The target is a nuclear transport factor 2 family protein from a Thermoplasmatota archaeon.

Target sequence: MQHTTKSETVLMAFERYIDAFNNCDLEEIKRQLNVDVEIQFNGAIASQGRDTIIPDYDSDFKIGKQVEVTRGPVIQDNGETVDVDVTLVATTPGIEVVQLDVVYKYDVSSMTQVRHIIDNVKKLSS

Starting minibinder sequence: RRRLRRLAERLKAVMDRLADDENVYFFLSKIYNRAIAQLMDDDPAGDEAIIERIEAALARYERQ

Computed backbone of the complex, before any changes:
């Protein structure tokens, strides 16, 4: 059964996003981010706008941050969005290891991430 | 360059002390990561902007 569903399309996009992050591919990150993307942390808006958060990705690349999916991805079609629910471990060599839960909400019509919902940030080492 | 490095070290100490406060840790880690990235840059022209952010964060959190 090789029909490409919305969920499968979003999963492939998310895998490209993770690969882009780990290969410091800022242009793919920009393509994946909605111009009005919203970053939420523990239920509150932490940042808004692609232009606002791109410098954080650039800094992450410079310091060598890498991410690994350690739970999921769990894909859920919520009608208006398709959500990717994961736990990430972000490793920055010589600096920190952090675990966090993230839901990436994709708008399927544009295939861009419109919201990151970040919860349960835990420092694992430093 | 030394001033940025010393301030980043102070910021890291605050981050480690306050790591159980997820909101504060998240906020401070963004500043710290920017500082480390700037230190890896050979051009010190950007140091002062990051120094200002660290100083504001230390003023708010260092005594908590």
């Amino acid at each position: 059964m090789q029909h490409t569903t919305k969920s499968e399309t979003v999963l492939m996009a998310f895998e490209r996003y993770i690969d882009a992050f780990n290969n410091c591919d800022l242009e793919e990150i920009k393509r994946q981010l909605n111009v009005d993307v919203e970053i939420q942390f523990n239920g509150a808006i932490a940042s808004q706008g692609r232009d606002t958060i791109i410098p954080d990705y650039d800094s992450d690349f410079k310091i060598g941050k890498q991410v690994e999916v350690t739970r999921g991805p769990v894909i859920q079609d919520n009608g208006e969005t398709v959500d990717v629910d994961v736990t990430l471990v972000a490793t920055t060599p010589g600096i920190e290891v952090v675990q966090l839960d993230v839901v990436y909400k994709y708008d399927v019509s544009s295939m861009t991430q419109v919201r990151h919902i970040i919860d349960n940030v835990k420092k694992l080492s430093s | 360059r030394r001033r940025l490095r010393r301030l980043a070290e102070r910021l890291k100490a605050v981050m480690d002390r306050l790591a159980d406060d997820e909101n504060v840790y998240f906020f401070l880690s963004k500043i710290y990561n920017r500082a480390i990235a700037q230190l890896m840059d050979d051009d010190p022209a950007g140091d002062e902007a990051i120094i200002e952010r660290i100083e504001a964060a230390l003023a708010r959190y260092e005594r908590q």

All structures and binding effects described here are computed, and only experiments could confirm them.

## Step 1: Position 25

With phenylalanine in place of Tyr25, on the binder's second helix, predicted affinity increases. The starting design cannot be placed on the target with confidence, whereas the variant settles with Phe25 against the target's Val98, Val121 and Lys123. The two side chains differ only by a hydroxyl, so a plausible reading is that a wholly nonpolar group better suits the valines and the hydrocarbon stem of the lysine. This variant becomes the running best.

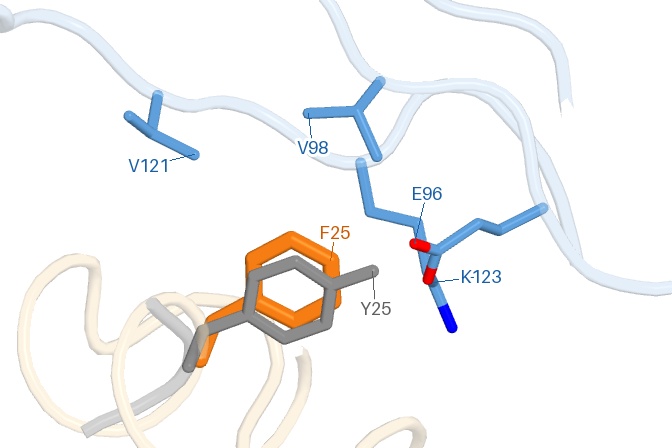
Phenylalanine (orange) in place of the binder's Tyr25 (gray), with the target's Glu96, Val98, Val121 and Lys123 in blue. These views use one predicted model apiece and draw its polar contacts as dashes; a bond that most other predictions lack is treated as absent in the text.

## Step 2: Positions 22 and 33

Alanine in place of Glu22 and glycine in place of Asn33, both on the second helix, together decrease predicted affinity. Glu22 lies against the target's Phe41, Asn120 and Val121, and it hydrogen bonds to Asn42 and to the backbone of Asn120 and Val121. Alanine makes none of these bonds and only grazes the surface. Gly33 likewise gives up most of the asparagine's contact with the target's Ile63.

Elsewhere, the binder's Asn23 gains a contact with the target's Asn42, but its Lys30 loses a salt bridge to the target's Asp56 and comes near the similarly charged Lys65. Either mutation could account for the decrease, and neither is kept.

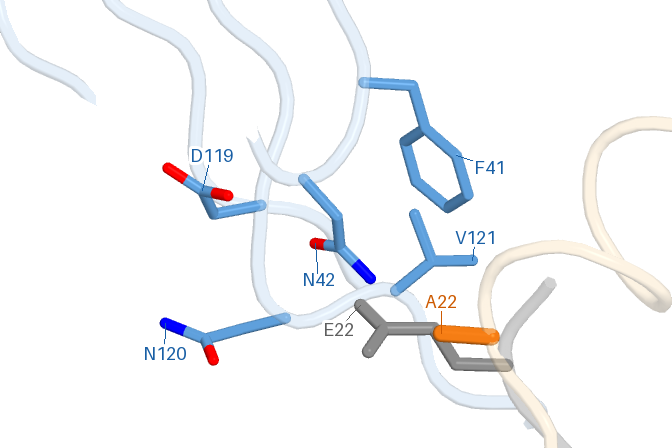
Alanine in place of the binder's Glu22, near the target's Phe41, Asn42, Asn120 and Val121.

## Step 3: Positions 26 and 33

Predicted affinity increases when tyrosine in place of Phe26 is combined with histidine in place of Asn33. Tyr26, also on the second helix, rests on the target's Phe41 and Ile118 just as the phenylalanine does. His33 retains the contact with the target's Ile63 and adds a hydrogen bond to Glu96. An imidazole ring suits such mixed surroundings, offering a flat face for packing and a nitrogen that can donate to a carboxylate. The new bond is a tempting explanation, though this step alone cannot separate the mutations. Both enter the running best.

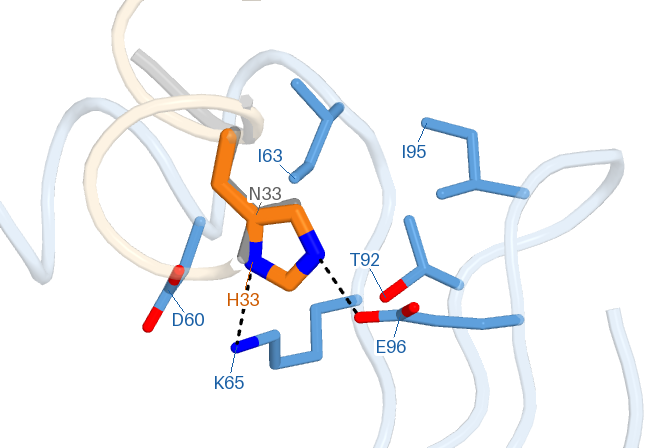
Histidine in place of the binder's Asn33, with the target's Ile63, Lys65, Thr92 and Glu96 among its neighbors.

## Step 4: Positions 25 and 37

Tyrosine in place of Phe25, along with glycine in place of Ala37 farther down the same helix, brings a decrease in predicted affinity. The restored hydroxyl hydrogen bonds to the target's Glu96 while the ring stays on Val98, Val121 and Lys123, so an added bond does not guarantee a better design. Ala37 fits against the target's Ser59 and Lys62, whereas glycine merely brushes Lys62 and Ile63 and tends to destabilize helices. Both mutations may contribute, and the running best is unchanged.

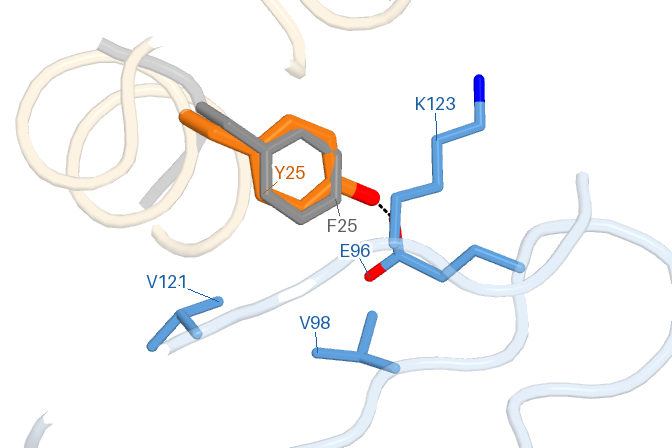
Tyrosine in place of the binder's Phe25, beside the target's Glu96, Val98, Val121 and Lys123.

## Step 5: Positions 12 and 25

With tryptophan in place of Lys12, on the first helix, and glutamate in place of Phe25, predicted affinity decreases sharply. The model no longer finds a reliable binding arrangement, so there are no new contacts to inspect. Tryptophan removes a positive charge near the target's Lys123 but adds considerable bulk. Glutamate puts a negative charge where Phe25 meets the target's two valines and acidic Glu96. That mismatch is a reasonable suspect, but the tryptophan cannot be cleared, and both are dropped.

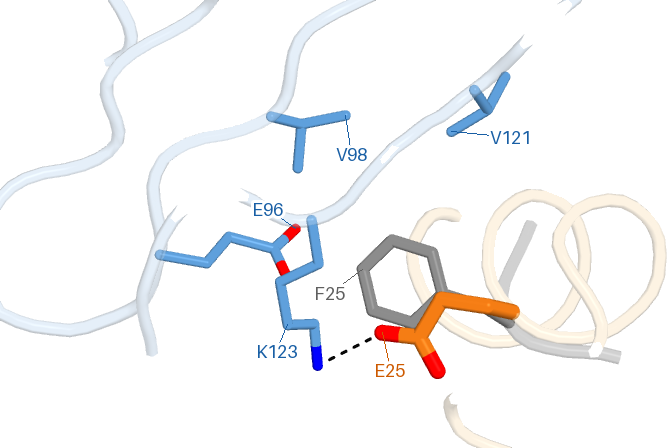
Glutamate in place of the binder's Phe25, shown with the target's Glu96, Val98, Val121 and Lys123.

## Step 6: Position 26

Phenylalanine in place of Tyr26 leaves predicted affinity essentially unchanged. Either ring lies on the target's Phe41 and Ile118, and the hydroxyl seems to add little. Because this mutation undoes half of step 3 at no clear cost, it points to His33 as the main source of that gain. The running best retains Tyr26.

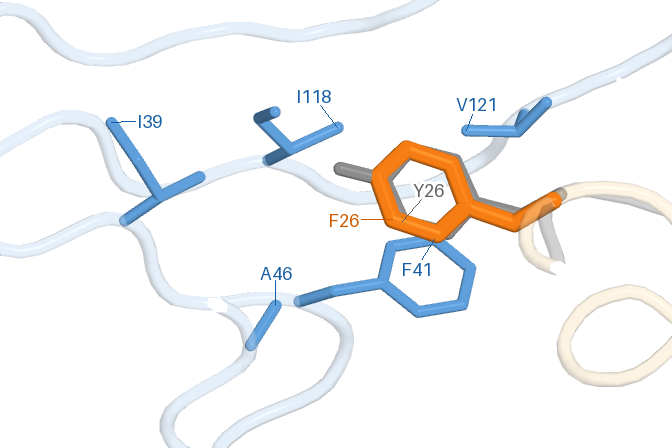
Phenylalanine in place of the binder's Tyr26, near the target's Ile39, Phe41, Ala46 and Ile118.

## Step 7: Position 26

Predicted affinity decreases with leucine in place of Tyr26. Leucine still touches the target's Phe41 but loses Ile118. Being hydrophobic is apparently not enough here: a six-membered aromatic ring spans both target residues, and the shorter, branched side chain does not. Tyr26 stays.

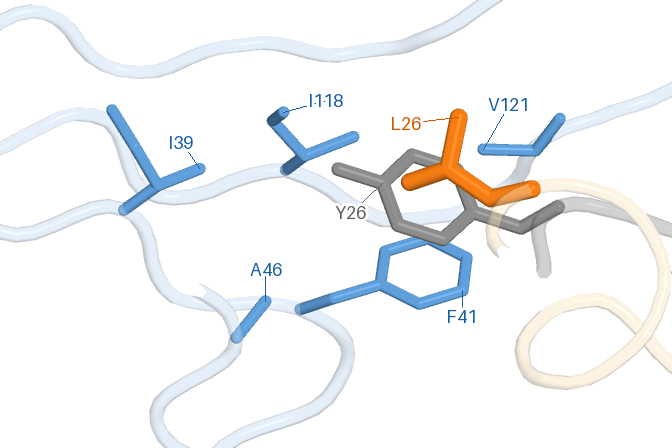
Leucine in place of the binder's Tyr26, with the target's Phe41, Ile118 and nearby residues.

## Step 8: Position 25

Methionine in place of Phe25 increases predicted affinity. The position itself actually touches less of the target, keeping Lys123 while giving up Glu96, Val98 and Val121. The gains appear next door, where the binder's Tyr26 now reaches the target's Ala46 and its Phe27 settles on Phe41 and Ala46. Meanwhile the binder's Asn23 loses its contact with the target's Phe41 and its hydrogen bond to Asn42.

A flexible, nonpolar methionine may let the helix seat its neighboring rings better than a rigid aromatic side chain allows. A mutation therefore has to be judged across the whole interface. Met25 joins the running best.

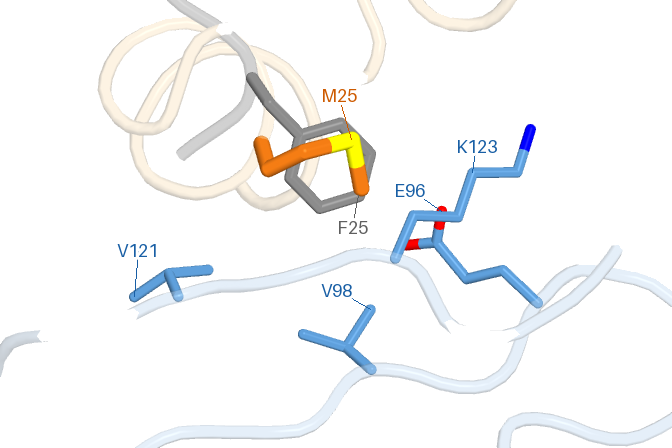
Methionine in place of the binder's Phe25, alongside the target's Glu96, Val98, Val121 and Lys123.

## Step 9: Position 36

A large decrease in predicted affinity follows from glutamine in place of Ile36, on the second helix. Isoleucine bridges the target's Ile63 and Ile95, while glutamine touches only Ile95 and brings a polar amide to a greasy patch. The binder's His33 also loses a hydrogen bond that it makes to the target's Lys65 in the running best. A regained contact between the binder's Asn23 and the target's Phe41 does not compensate. The cluster of isoleucines looks like an important hydrophobic anchor, and Ile36 is retained.

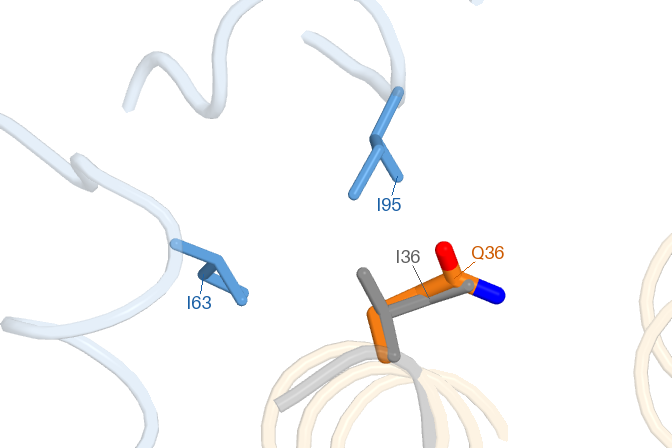
Glutamine in place of the binder's Ile36, next to the target's Ile63 and Ile95.

## Step 10: Position 26

When tryptophan goes in place of Tyr26, predicted affinity decreases. Tyrosine now contacts the target's Phe41, Ala46, Ile118 and Val121, and the larger indole trades Ala46 for Ile39 while keeping the rest. That exchange does not by itself explain the loss. Taken with the leucine and phenylalanine results, it suggests a site sized for a single aromatic ring. The running best keeps its tyrosine.

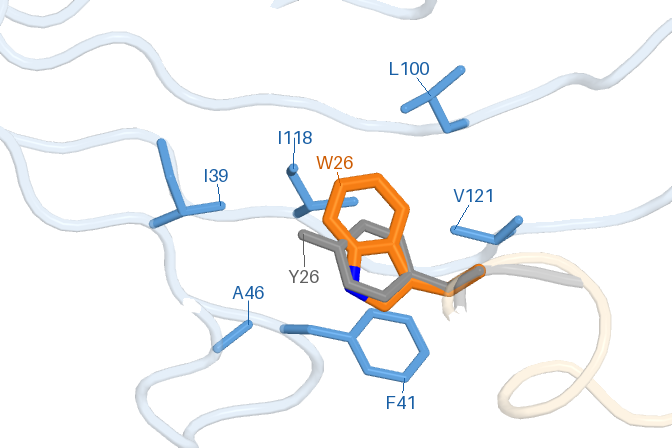
Tryptophan in place of the binder's Tyr26, among the target's Ile39, Phe41, Ala46, Ile118 and Val121.

## Step 11: Position 12

Isoleucine in place of Lys12 decreases predicted affinity steeply. Lys12 sits near the target's Lys123, so removing its charge might be expected to relieve repulsion, yet the variant has no dependable placement on the target. The contacts offer no explanation. Isoleucine's branching close to the backbone might fit poorly in this part of the first helix, but that is conjecture. The mutation is discarded.

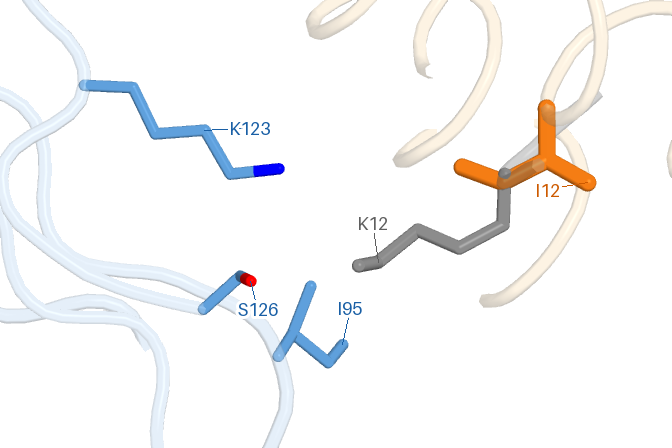
Isoleucine in place of the binder's Lys12, with the target's Ile95, Lys123 and Ser126.

## Step 12: Positions 12 and 32

Glutamate in place of Lys12 is paired with proline in place of Tyr32, and predicted affinity decreases greatly. The modelled complex becomes too uncertain to show whether glutamate attracts the target's Lys123. Proline removes a ring that rests on the target's Ile95, and it cannot donate the backbone hydrogen bond needed in the middle of the second helix. A disrupted helix is plausible, but position 12 has already proved sensitive, so the blame cannot be assigned. Neither mutation is carried forward.

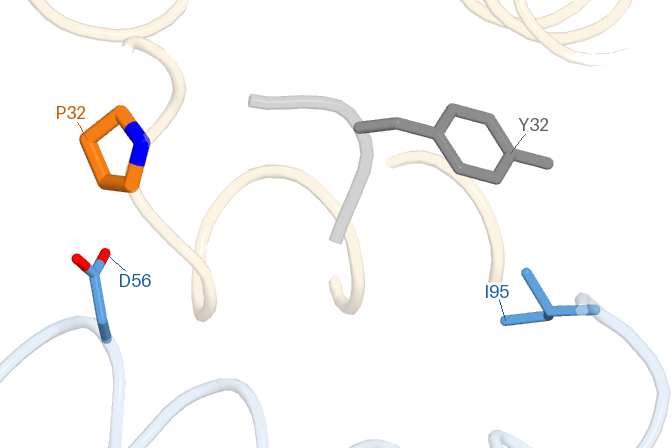
Proline in place of the binder's Tyr32, with the variant laid onto the earlier design's pose near the target's Asp56 and Ile95.

## Step 13: Position 37

Predicted affinity decreases markedly with leucine in place of Ala37. Alanine's methyl group sits against Ser59 and Lys62 on a helix of the target, and with leucine no convincing complex emerges. Leucine forms helices readily, so crowding is the likelier cause: the two helices probably approach too closely to admit it. Ala37 remains.

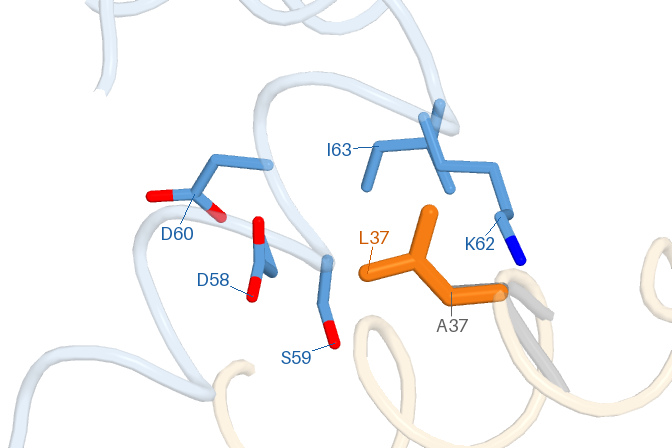
Leucine in place of the binder's Ala37, with the variant laid onto the earlier design's pose beside the target's Ser59, Lys62 and Ile63.

## Step 14: Position 19

Isoleucine in place of Ala19, in the loop between the first two helices, causes a large decrease in predicted affinity. Alanine touches the target's Lys123, but the variant cannot be docked with any certainty. A bulky, branched side chain may crowd that lysine or strain the turn leading into the second helix. The running best stands.

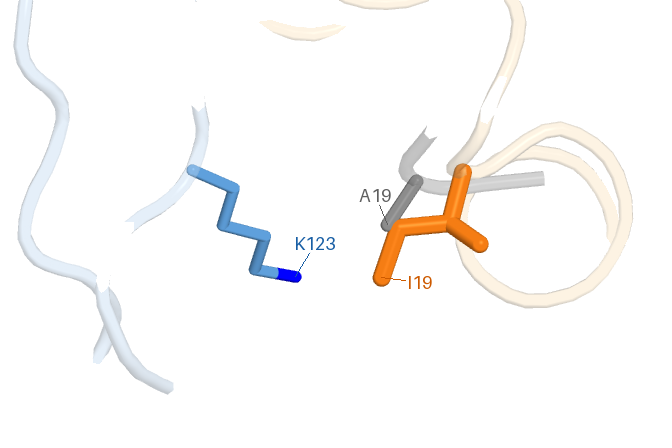
Isoleucine in place of the binder's Ala19, shown with the target's Lys123.

## Step 15: Position 27

With serine in place of Phe27, predicted affinity decreases. The phenyl ring covers the target's Phe41 and Ala46, whereas the small, polar serine makes no lasting contact. The lost nonpolar packing is the likely cause, which supports the idea that this ring's engagement matters in step 8. Phe27 is kept.

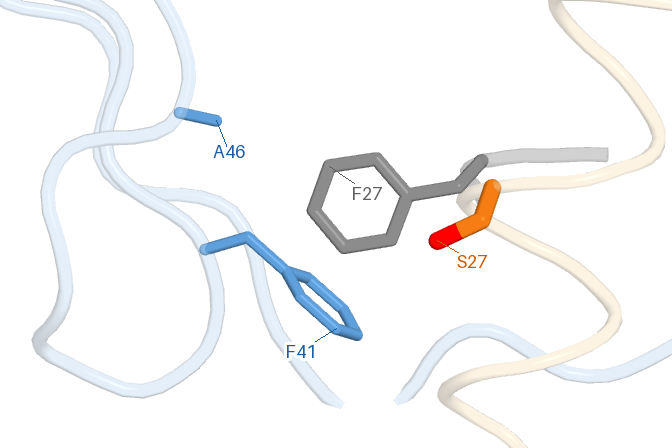
Serine in place of the binder's Phe27, near the target's Phe41 and Ala46.

## Step 16: Positions 12 and 19

Phenylalanine in place of Lys12, together with serine in place of Ala19, increases predicted affinity. Phe12 takes away the positive charge near the target's Lys123 and lightly touches Ile95. Ser19 keeps alanine's contact with the target's Lys123, consistent with a preference for small residues in this loop.

Relief of repulsion may help, but it cannot be the whole story, since isoleucine removes the same charge and fares much worse. Neither mutation is tested alone, so the credit belongs to the pair, and both pass into the running best.

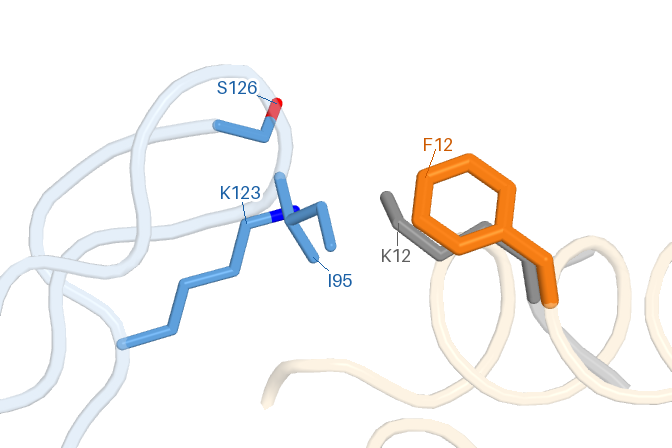
Phenylalanine in place of the binder's Lys12, with the target's Ile95, Lys123 and Ser126.

## Step 17: Position 1

Predicted affinity increases with methionine in place of Arg1, at the binder's N-terminus. Neither residue makes a persistent contact with the target, so the interface does not explain the gain. An indirect effect of thinning the opening run of arginines is possible but unproven. Met1 is adopted into the running best.

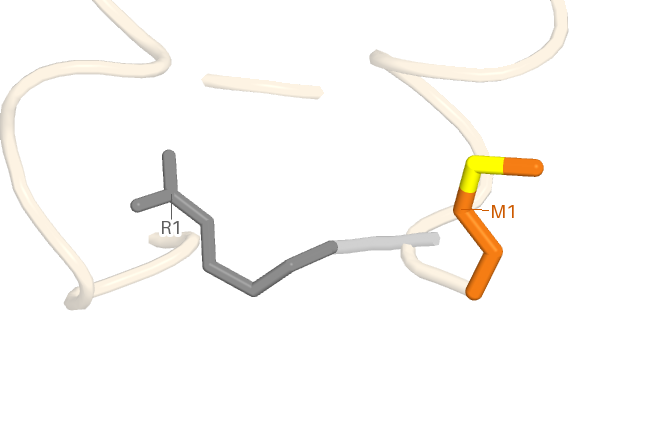
Methionine in place of the binder's Arg1, with the old binder laid onto the new pose and no target residue close enough to draw.

## Step 18: Positions 22 and 37

Asparagine in place of Glu22 and threonine in place of Ala37 together decrease predicted affinity by a wide margin. No trustworthy arrangement of the two proteins remains. Asparagine is shorter than glutamate and uncharged, so it may fail to reproduce the hydrogen bond to the target's Asn42. Threonine adds a branched side chain against the target's Ser59 and Lys62, where leucine is already poorly tolerated. Either could be responsible, and both are set aside.

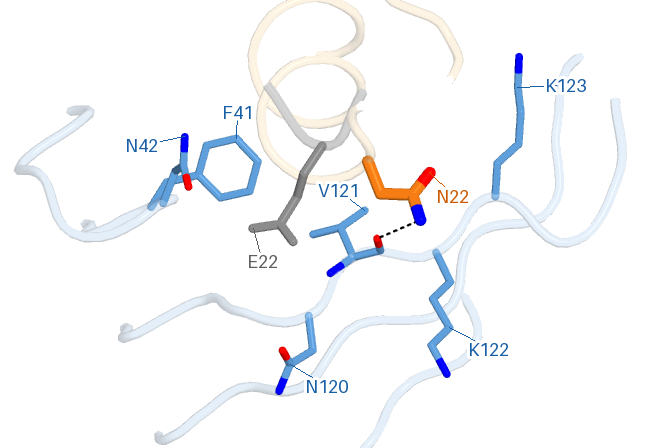
Asparagine in place of the binder's Glu22, near the target's Phe41, Asn42, Asn120 and Val121.

## What the predictions favor

The best design overall comes from step 17 and carries Met1, Phe12, Ser19, Met25, Tyr26 and His33. Its predicted affinity is far higher than that of the start, and its interface is modelled with confidence.

Final minibinder sequence: MRRLRRLAERLFAVMDRLSDDENVMYFLSKIYHRAIAQLMDDDPAGDEAIIERIEAALARYERQ

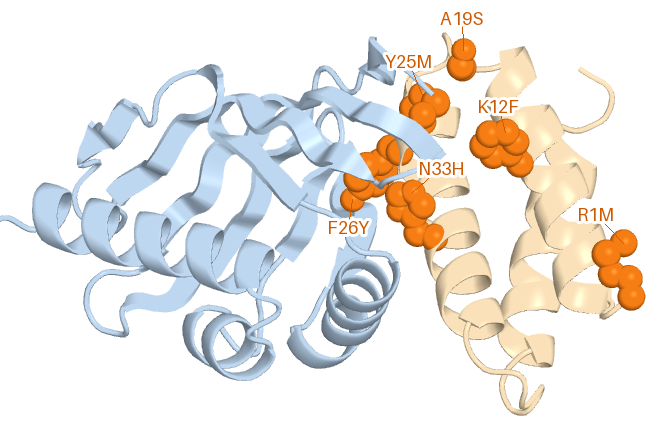
The whole final complex, with the target in pale blue, the binder in pale orange and the side chains that differ from the start as orange spheres.

The predictions favor a binder whose second helix covers two hydrophobic areas of the target. The area around Phe41, Ala46, Ile118 and Val121 prefers tyrosine or phenylalanine at binder position 26, over leucine or tryptophan, with phenylalanine at 27 and flexible methionine at 25. The area around Ile63 and Ile95 takes isoleucine at 36, flanked by Tyr32 and Met40. Position 37 does best as alanine, close against the target's helix.

Polar contacts surround this core. Histidine at 33 is favored, packing on the target's Ile63 and Thr92 while hydrogen bonding to Glu96. Glu22 bonds to the target's Asn42 and is worth preserving, although it is only ever changed alongside another residue. The model also pairs the binder's Asp16 with the target's Lys123, Ser29 with the target's Glu96, and Lys30 and Arg34 with the target's Asp56, though no step tests these directly. Phe12 with Ser19, and Met1, help for less certain reasons.

The predictions disfavor bulky side chains at 19 and 37, polar replacements at 27 and 36, and isoleucine at 12. On the weaker evidence of paired mutations, they also argue against a negative charge at 25 and against proline or glycine within the binding helix.